Scientist: The surface this nanobody covers is mostly greasy: strands and loops of the target bring together phenylalanines, prolines and a histidine, with an arginine adding positive charge. The target is the DVU3141 family protein from Desulfovibrionaceae, possibly one domain of it. Here are the two starting sequences, numbered straight along each chain rather than by an antibody scheme.

Target: MLFNDQVAALPEGSTQYFAESPFGPATIEAGALYLSGLGNECRSARVTQGTMSHRFALCKDEKGAWRFIPSVFESVSR

Starting nanobody: DVQLVESGGGLVQPGGSLRLSCAASESSISGYVMAWYRQGPGEQRELVAVITYDGETGYADSVKGRFTISRDNAKNMVYLLMSNLRPEDTAVYYCNRLVGGPWGQGTQVTVSS

A model of the two together, with the target as the first chain:
Amino acid sequence: MLFNDQVAALPEGSTQYFAESPFGPATIEAGALYLSGLGNECRSARVTQGTMSHRFALCKDEKGAWRFIPSVFESVSR
Amino acid sequence: DVQLVESGGGLVQPGGSLRLSCAASESSISGYVMAWYRQGPGEQRELVAVITYDGETGYADSVKGRFTISRDNAKNMVYLLMSNLRPEDTAVYYCNRLVGGPWGQGTQVTVSS
Repeated sequence: MLFNDQVAALPEGSTQYFAESPFGPATIEAGALYLSGLGNECRSARVTQGTMSHRFALCKDEKGAWRFIPSVFESVSR
Repeated sequence: DVQLVESGGGLVQPGGSLRLSCAASESSISGYVMAWYRQGPGEQRELVAVITYDGETGYADSVKGRFTISRDNAKNMVYLLMSNLRPEDTAVYYCNRLVGGPWGQGTQVTVSS
């Protein structure tokens, strides 16, 4: 998915506003690139709109496509 | 922006089941990460379940194994199948995009003996 590729390509620590995203208009803060326990390339990130934010992750699947990891979605506490 | 209407709530006994529906209009949900939230009396709205635009799902620990989120993009619908309901599931249930947007009225679920 184009959004996933764009987020995965952001410099670590950068932010970008997306007028259209899978979350609606929102700001994405790119986090670390890391390897999962199975060796899959992953990118951590945070999505923010107003005072609401959630952490999420994207990981490459076996075909090299970046996919959401829904079990990592969580609200970010203040 | 998207308009969301929740329905399917009601009064149910412990151990019962309900299926909630979320009808979207004004724009398609097909590209969105959608979620169900709930808010009990005097409580903060909490995330219950999430479904990505490609169909992957996640759940709060309190509902894992009992609730199932699903979507039908062709009908612009999101669903929450709730099984083995408990009194602590009593709340107004809302659907929305994961990171906010306009809230609908919600649908009341009351689990009471």

Colleague: Structures and outcomes alike are computed, not measured: each effect is judged at the interface of a predicted complex. In the starting model, the binder's CDR1 and CDR2 lie over target residues Pro22, Phe68, Pro70 and Phe73, with binder Asp54 in a salt bridge to target Arg67. CDR3 reaches target Phe23, Gln49 and His54. This design is the first template.

Scientist: Trial 1 is Y32W/T52M/D54E. Does this triple mutation do anything to binding at all?

Colleague: Yes, it is predicted to weaken it, so the template stays. Tyr32 in CDR1 packs on target Pro22, Thr52 in CDR2 on target Phe68 and Pro70, and Asp54 pairs with target Arg67. The model can't place the three new side chains reliably. Glutamate keeps the negative charge but is longer, so perhaps the fit suffers; the trial can't say which mutation is at fault.

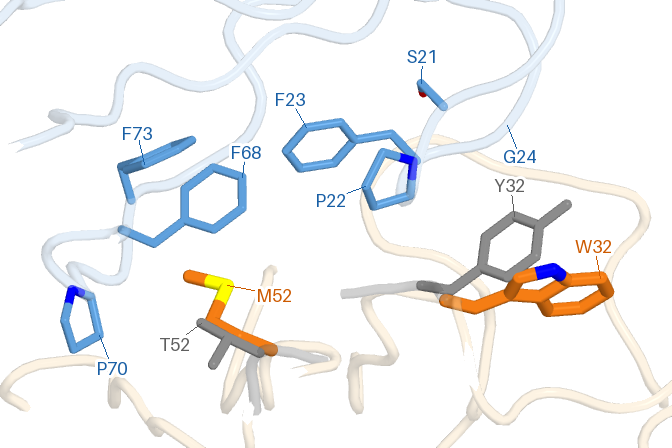
Close-up of Y32W and T52M, with the old side chains in gray, the new ones in orange and target residues, including Pro22, Phe68 and Pro70, in blue. These views use one predicted model apiece and draw its polar contacts as dashes; only those that persist from model to model count as bonds in the text.

Scientist: Trial 2 is V50Y alone. Would you expect it to loosen this binder's hold on the target?

Colleague: Yes, the predicted hold loosens, and the template is unchanged. Val50, in CDR2, is a small greasy residue resting against target Phe73. Tyrosine is much larger, and its position in the model is uncertain. The likely problem is bulk where only a small side chain fits.

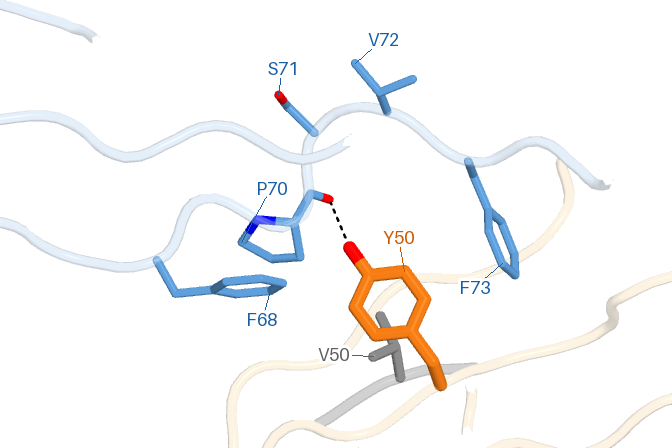
Close-up of V50Y with target residues Phe68, Pro70, Val72 and Phe73.

Scientist: Trial 3 is L98H, in CDR3. Would that variant bind the target less well than the template?

Colleague: Yes, less well, by prediction; the template stands. Leu98 packs on target Phe23, His54 and Phe73, and its backbone hydrogen-bonds to His54. Histidine has no dependable placement here. A plausible reason is that a polar ring is a poor trade for a greasy side chain among these neighbors.

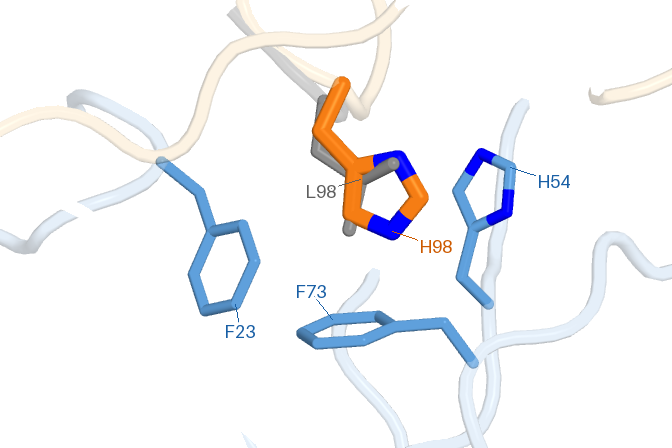
Close-up of L98H with target residues Phe23, His54 and Phe73.

Scientist: Trial 4 is T57I. What happens to binding when the binder carries it?

Colleague: Binding probably stays level, so the mutation isn't carried forward. Position 57, late in CDR2, only grazes target Pro70 before and after. Nearby Thr52 loses its packing on Pro70. With so little contact at 57, a small effect is unsurprising.

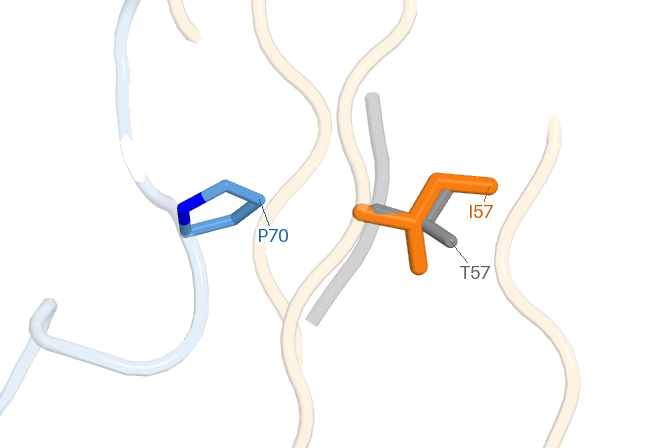
Close-up of T57I with target residue Pro70.

Scientist: Trial 5 puts two tyrosines into CDR2, D54Y/T57Y. Would the binder bind better or worse?

Colleague: Worse, apparently, in the predictions, and the template stays. Asp54 holds the salt bridge to target Arg67, and tyrosine has no negative charge to replace it. That loss is the likeliest reason, though T57Y came along and neither new side chain is placed with confidence.

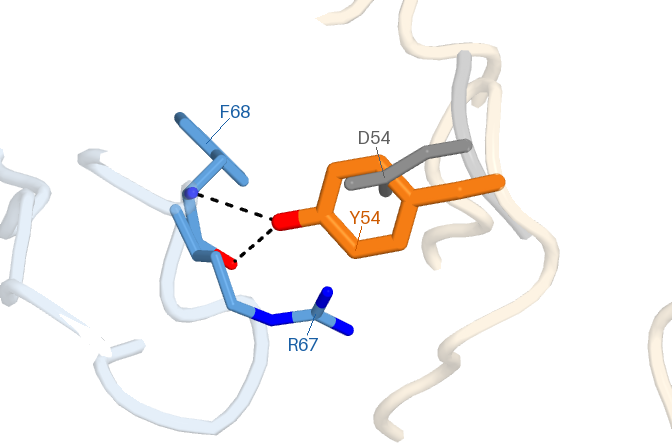
Close-up of D54Y with target residues Arg67 and Phe68.

Scientist: Trial 6 is E56I/R97H/G100Y. Should I prioritize it when choosing which binders to make?

Colleague: No, deprioritize it; predicted binding falls and the template is kept. Glu56 in CDR2 packs on target Pro70, Arg97 in CDR3 packs on target Phe23 and Gly24, and Gly100 lightly touches target Gln49. None of the replacements settles into a trustworthy position. Tyrosine at a glycine site adds a lot of bulk, which may matter, but the three changes can't be separated.

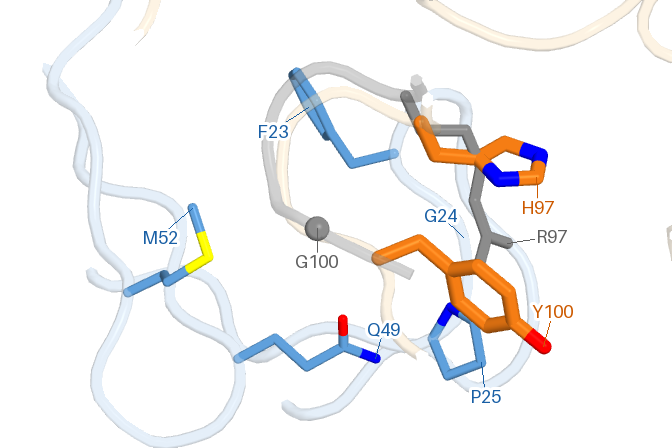
Close-up of R97H and G100Y with target residues Phe23, Gly24, Gln49 and Met52.

Scientist: Trial 7 is Y32E/V99I. Does it do anything to binding?

Colleague: Yes, it is predicted to weaken it by a large margin, and the template stays. Tyr32 packs on target Pro22; Val99, in CDR3, packs on target Val47, Thr48, Gln49 and His54. The new contacts are unresolved. Glutamate gives up an aromatic ring for a charge beside a proline, a likely cost, but V99I could share the blame.

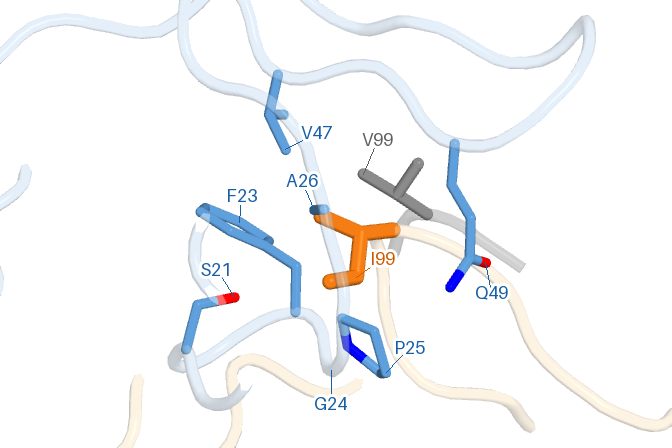
Close-up of V99I, laid onto the earlier design's pose, with target residues including Phe23, Val47 and Gln49.

Scientist: Trial 8 is T57I/G58D/V99G. Would you expect it to loosen the hold?

Colleague: No, the predicted hold tightens, and all three mutations enter the template. Ile57 still only brushes target Pro70, while Asp58 now packs on Pro70 and Phe73. Gly99 keeps just light contact with target Gln49, Met52 and His54. Around them, Leu47 gains target Val72 and Phe73, Val50 moves from Phe73 to Val72, and Leu98 loses Phe73 and its backbone bond to His54. Perhaps the smaller residue at 99 lets the interface settle differently. T57I was neutral alone, but the gain can't be assigned within the trio.

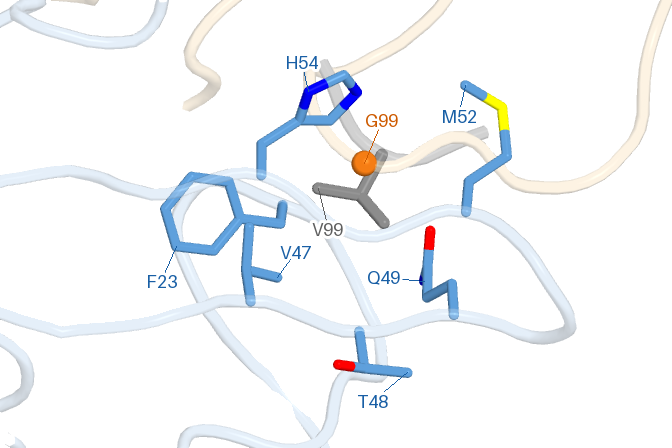
Close-up of V99G with target residues Val47, Gln49, Met52 and His54.

Scientist: Trial 9 is L98I on that new template. Would it bind less well?

Colleague: Yes, far less well, by prediction, so the template stays. Leu98 packs on target Phe23 and His54. Isoleucine is equally greasy and about the same size, but branches closer to the backbone, and the model finds no reliable place for it. Shape, rather than greasiness, is the probable issue.

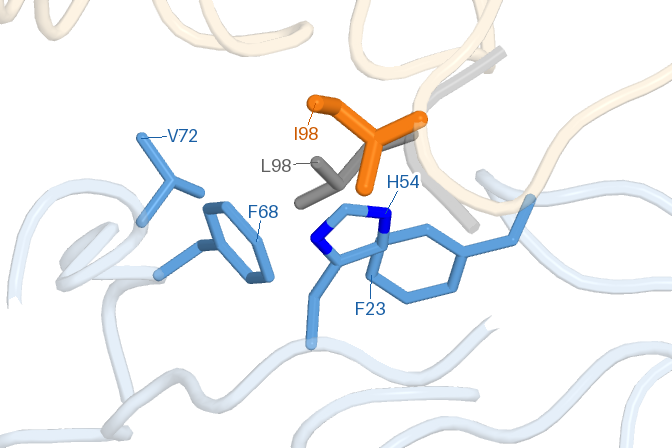
Close-up of L98I with target residues Phe23, His54, Phe68 and Val72.

Scientist: Trial 10 is E56W/D58Y/G99S. What happens to binding?

Colleague: Binding probably deteriorates badly, and the template is retained. Glu56 packs on target Pro70, Asp58 on Pro70 and Phe73, and Gly99 makes only light contacts. The replacements have no firm positions. Two large rings replacing two acids may crowd CDR2, but G99S is mixed in.

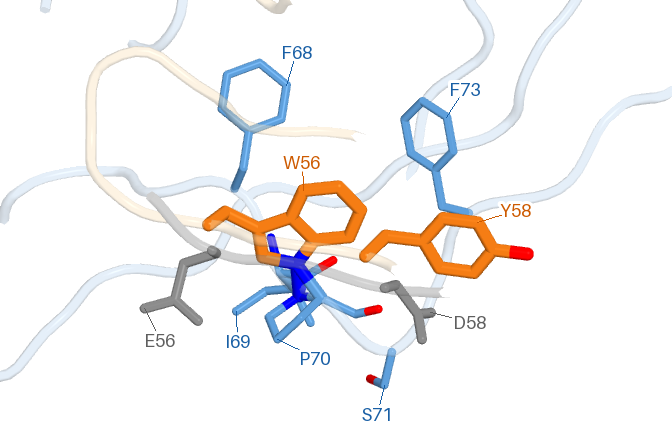
Close-up of E56W and D58Y with target residues Phe68, Pro70, Ser71 and Phe73.

Scientist: Trial 11 returns to the same pair of acids with E56K/D58L. Better or worse?

Colleague: Worse, and by a lot, in the predictions; the template holds. Both acids contact target Pro70, and Asp58 also reaches Phe73. How lysine and leucine would sit is unclear. Both negative charges are gone, and lysine brings a positive one to a region containing target Arg67, so repulsion is a reasonable suspicion. The two effects remain tangled.

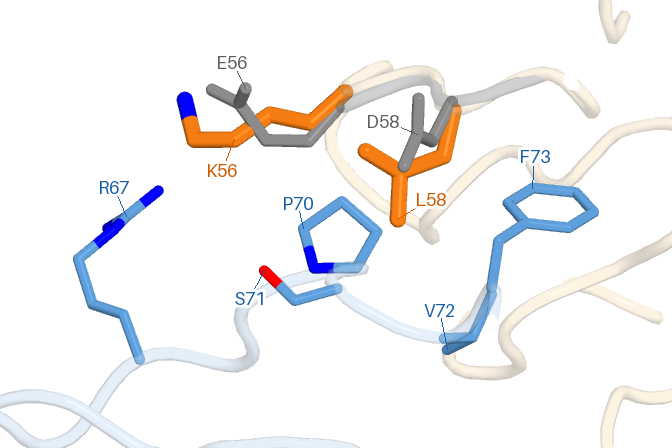
Close-up of E56K and D58L, laid onto the earlier design's pose, with target residues Arg67, Pro70 and Phe73.

Scientist: Trial 12 is G31S/Y59S. Is it one to prioritize?

Colleague: Yes, prioritize it; predicted binding rises, and both serines join the template. The contacts don't explain why. Residue 31 in CDR1 barely meets target Pro22 and residue 59 in CDR2 barely meets target Phe73, before and after alike. The one listed change is a loss, Gly100's backbone hydrogen bond to target Gln49. Which serine helps is unknown.

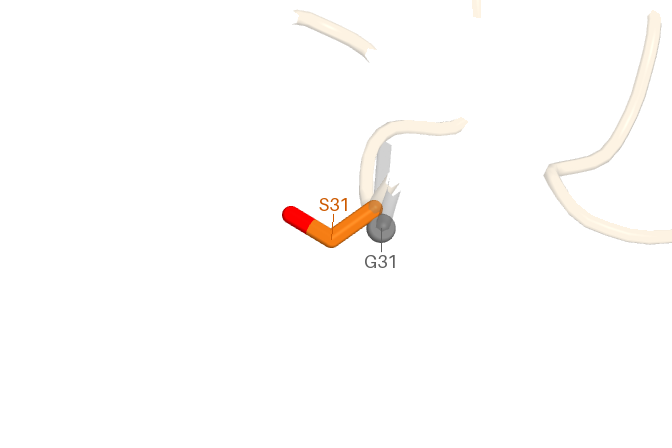
Close-up of G31S, with no target residue close enough to be drawn.

Scientist: Trial 13 is S31P/Y53H/L98W. Does that do anything to binding?

Colleague: Yes, it is predicted to weaken it severely, leaving the template as it was. Ser31 matters little by contact, but Tyr53 packs on target Pro22 and Leu98 on target Phe23, His54 and Val72. The new side chains can't be positioned with confidence. Tryptophan may simply be too big for the leucine's place, though the trial doesn't isolate it.

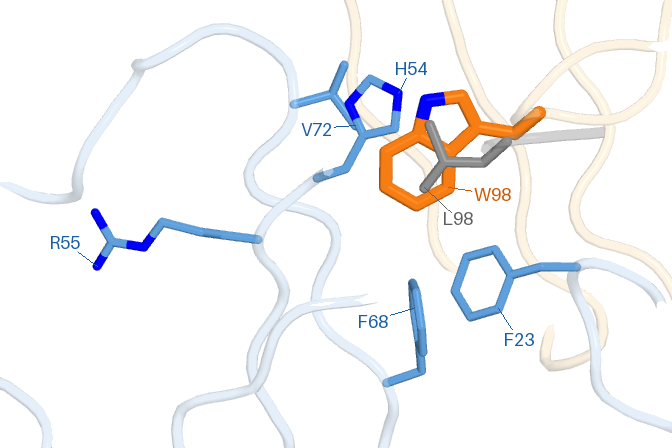
Close-up of L98W with target residues Phe23, His54, Phe68 and Val72.

Scientist: Trial 14 is V33I/S59P/G100K. Would you expect it to loosen the hold?

Colleague: Yes, the predicted hold loosens greatly, and the template stays. Val33, in CDR1, packs on target Phe23 and Phe68, and its backbone hydrogen-bonds with that of Pro22. Ser59 and Gly100 touch the target only lightly. No new contact is dependable. Lysine puts length and charge where glycine had no side chain, a likely burden, but not a proven culprit.

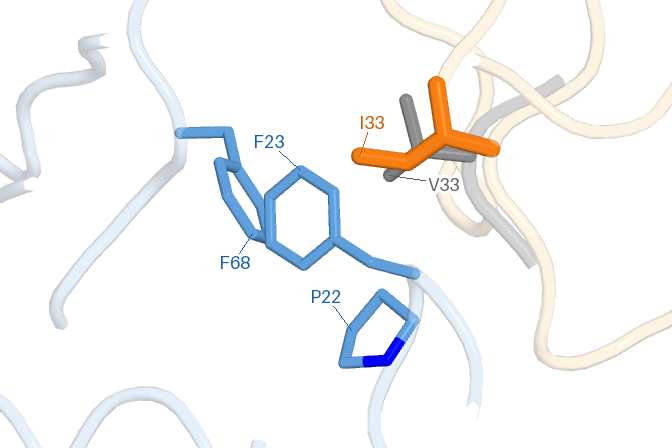
Close-up of V33I with target residues Pro22, Phe23 and Phe68.

Scientist: Trial 15 is G99N alone. Would it bind less well than the template?

Colleague: Yes, less well, by prediction, so glycine stays at 99. Yet Asn99 is clearly placed and gains contacts: its side chain hydrogen-bonds to the backbone of target Val47, Met52 and Ser53, and packs on those residues and His54. Tyr37 loses its packing on His54. Burying a polar side chain may cost more than these bonds return, but the contacts alone don't settle it.

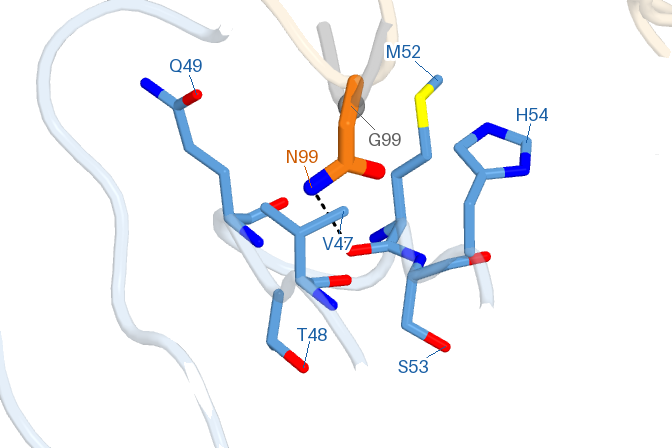
Close-up of G99N with target residues Val47, Met52, Ser53 and His54.

Scientist: Trial 16 is V33A/L98F. What happens to binding?

Colleague: Binding probably deteriorates sharply, and the template is unchanged. Val33 and Leu98 both pack on target Phe23; Val33 also meets Phe68, and Leu98 also meets His54 and Val72. Neither replacement is reliably placed. Alanine offers less greasy surface than valine, a possible cause, but this trial doesn't separate the two.

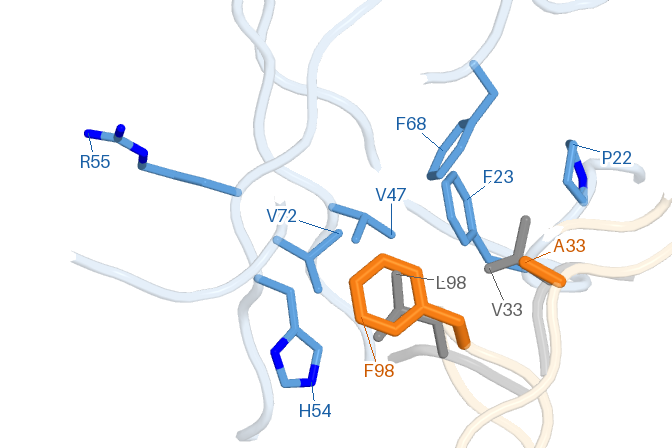
Close-up of V33A and L98F, laid onto the earlier design's pose, with target residues including Phe23, His54, Phe68 and Val72.

Scientist: Trial 17 is V33F/S59E/L98I. Better or worse?

Colleague: Much worse, in the predictions, with the template kept. Val33 and Leu98 hold the same greasy contacts as before, Ser59 only grazes target Phe73, and the new arrangement is unresolved. L98I was already harmful alone on the earlier template, so it probably contributes; the shares of V33F and S59E are unknown.

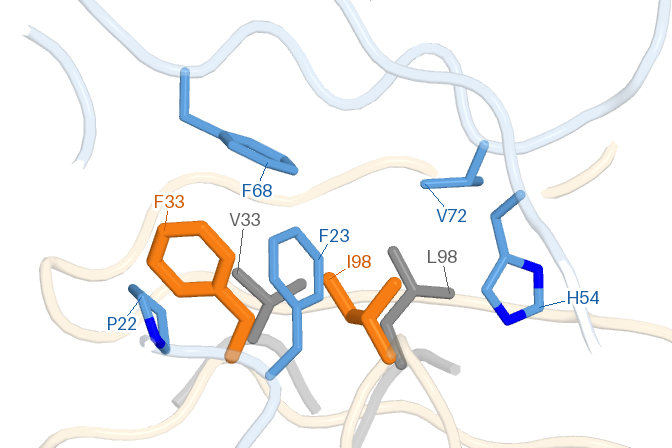
Close-up of V33F and L98I with target residues Pro22, Phe23, His54 and Phe68.

Scientist: Trial 18 is L98T/G100R. Should I prioritize it?

Colleague: No, deprioritize it; predicted binding falls steeply and the template stands. Leu98 packs on target Phe23, His54 and Val72, while Gly100 lightly touches Phe23, Gln49 and Met52. The model commits to no position for either new side chain. Threonine is smaller and more polar than leucine, and arginine is long and charged, so either could plausibly hurt.

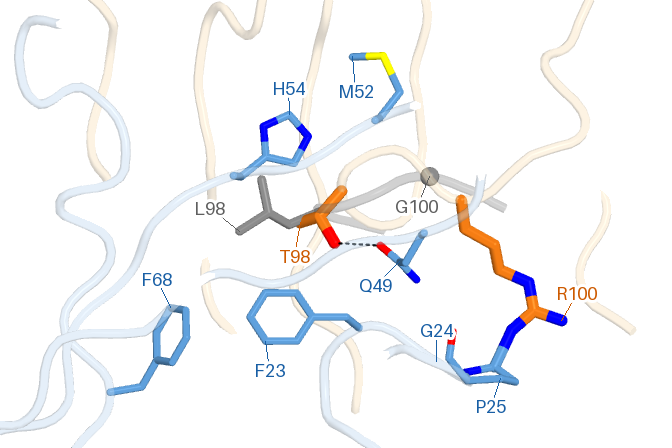
Close-up of L98T and G100R with target residues Phe23, Gln49, Met52 and His54.

Scientist: Trial 19 is L98F by itself. Does it do anything to binding?

Colleague: Yes, it is predicted to strengthen it by a large margin, and it enters the template. Phe98 keeps target Phe23, His54 and Val72 and adds Val47, Phe56 and Phe68. A larger, flat aromatic side chain probably covers more of this greasy surface. Trial 16 had the same mutation plus V33A on the same template, so the alanine appears to be what spoiled that pair.

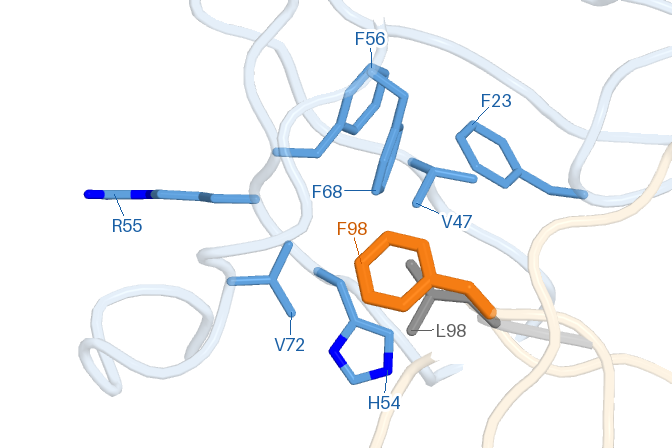
Close-up of L98F with target residues Phe23, Val47, His54, Phe56, Phe68 and Val72.

Scientist: So which design ends up best?

Colleague: The one from trial 19, predicted to be far better than the start. It carries G31S, T57I, G58D, Y59S, L98F and V99G. Whether it really binds is unknown.

Final nanobody: DVQLVESGGGLVQPGGSLRLSCAASESSISSYVMAWYRQGPGEQRELVAVITYDGEIDSADSVKGRFTISRDNAKNMVYLLMSNLRPEDTAVYYCNRFGGGPWGQGTQVTVSS

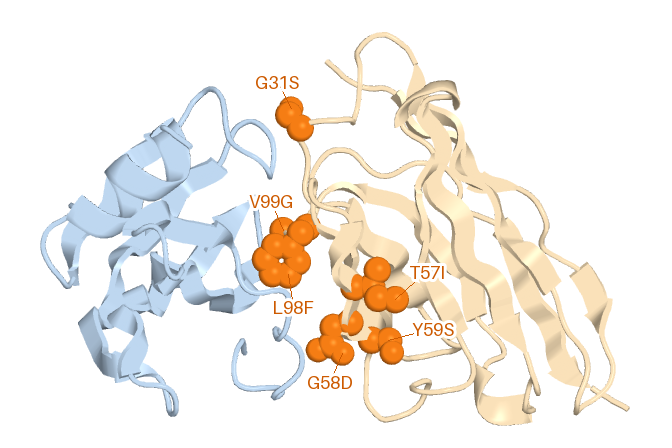
The whole final complex, with the target in pale blue, the binder in pale orange and the side chains that differ from the start as orange spheres.

Scientist: What does this target want from a binder, then?

Colleague: The predictions favor a greasy, well-shaped CDR3 tip above all. At 98, phenylalanine suits the pocket of target Phe23, Val47, His54, Phe56, Phe68 and Val72. Leucine is second best, isoleucine and histidine each fail alone, and threonine and tryptophan appear only in losing combinations. Beside it, keep 99 as glycine: asparagine hurts despite extra bonds, and serine loses in company. Keep glycine at 100 too, since tyrosine, lysine and arginine all sit in losing sets.

In CDR1, keep Val33, whose backbone also bonds to target Pro22; alanine looks harmful beside Phe98, while isoleucine and phenylalanine are unproven suspects. Tyr32 is best left aromatic, though even tryptophan came in a losing trio. In CDR2, position 50 wants a small greasy residue, not tyrosine. Acids suit 54, 56 and 58: in the final model Asp54 and Glu56 both pair with target Arg67, while Asp58 packs on Pro70 and Phe73. Every replacement of those acids was tested in company, so that advice is firm in direction but not in detail. The serines at 31 and 59 are worth keeping as a pair, for reasons the contacts don't reveal.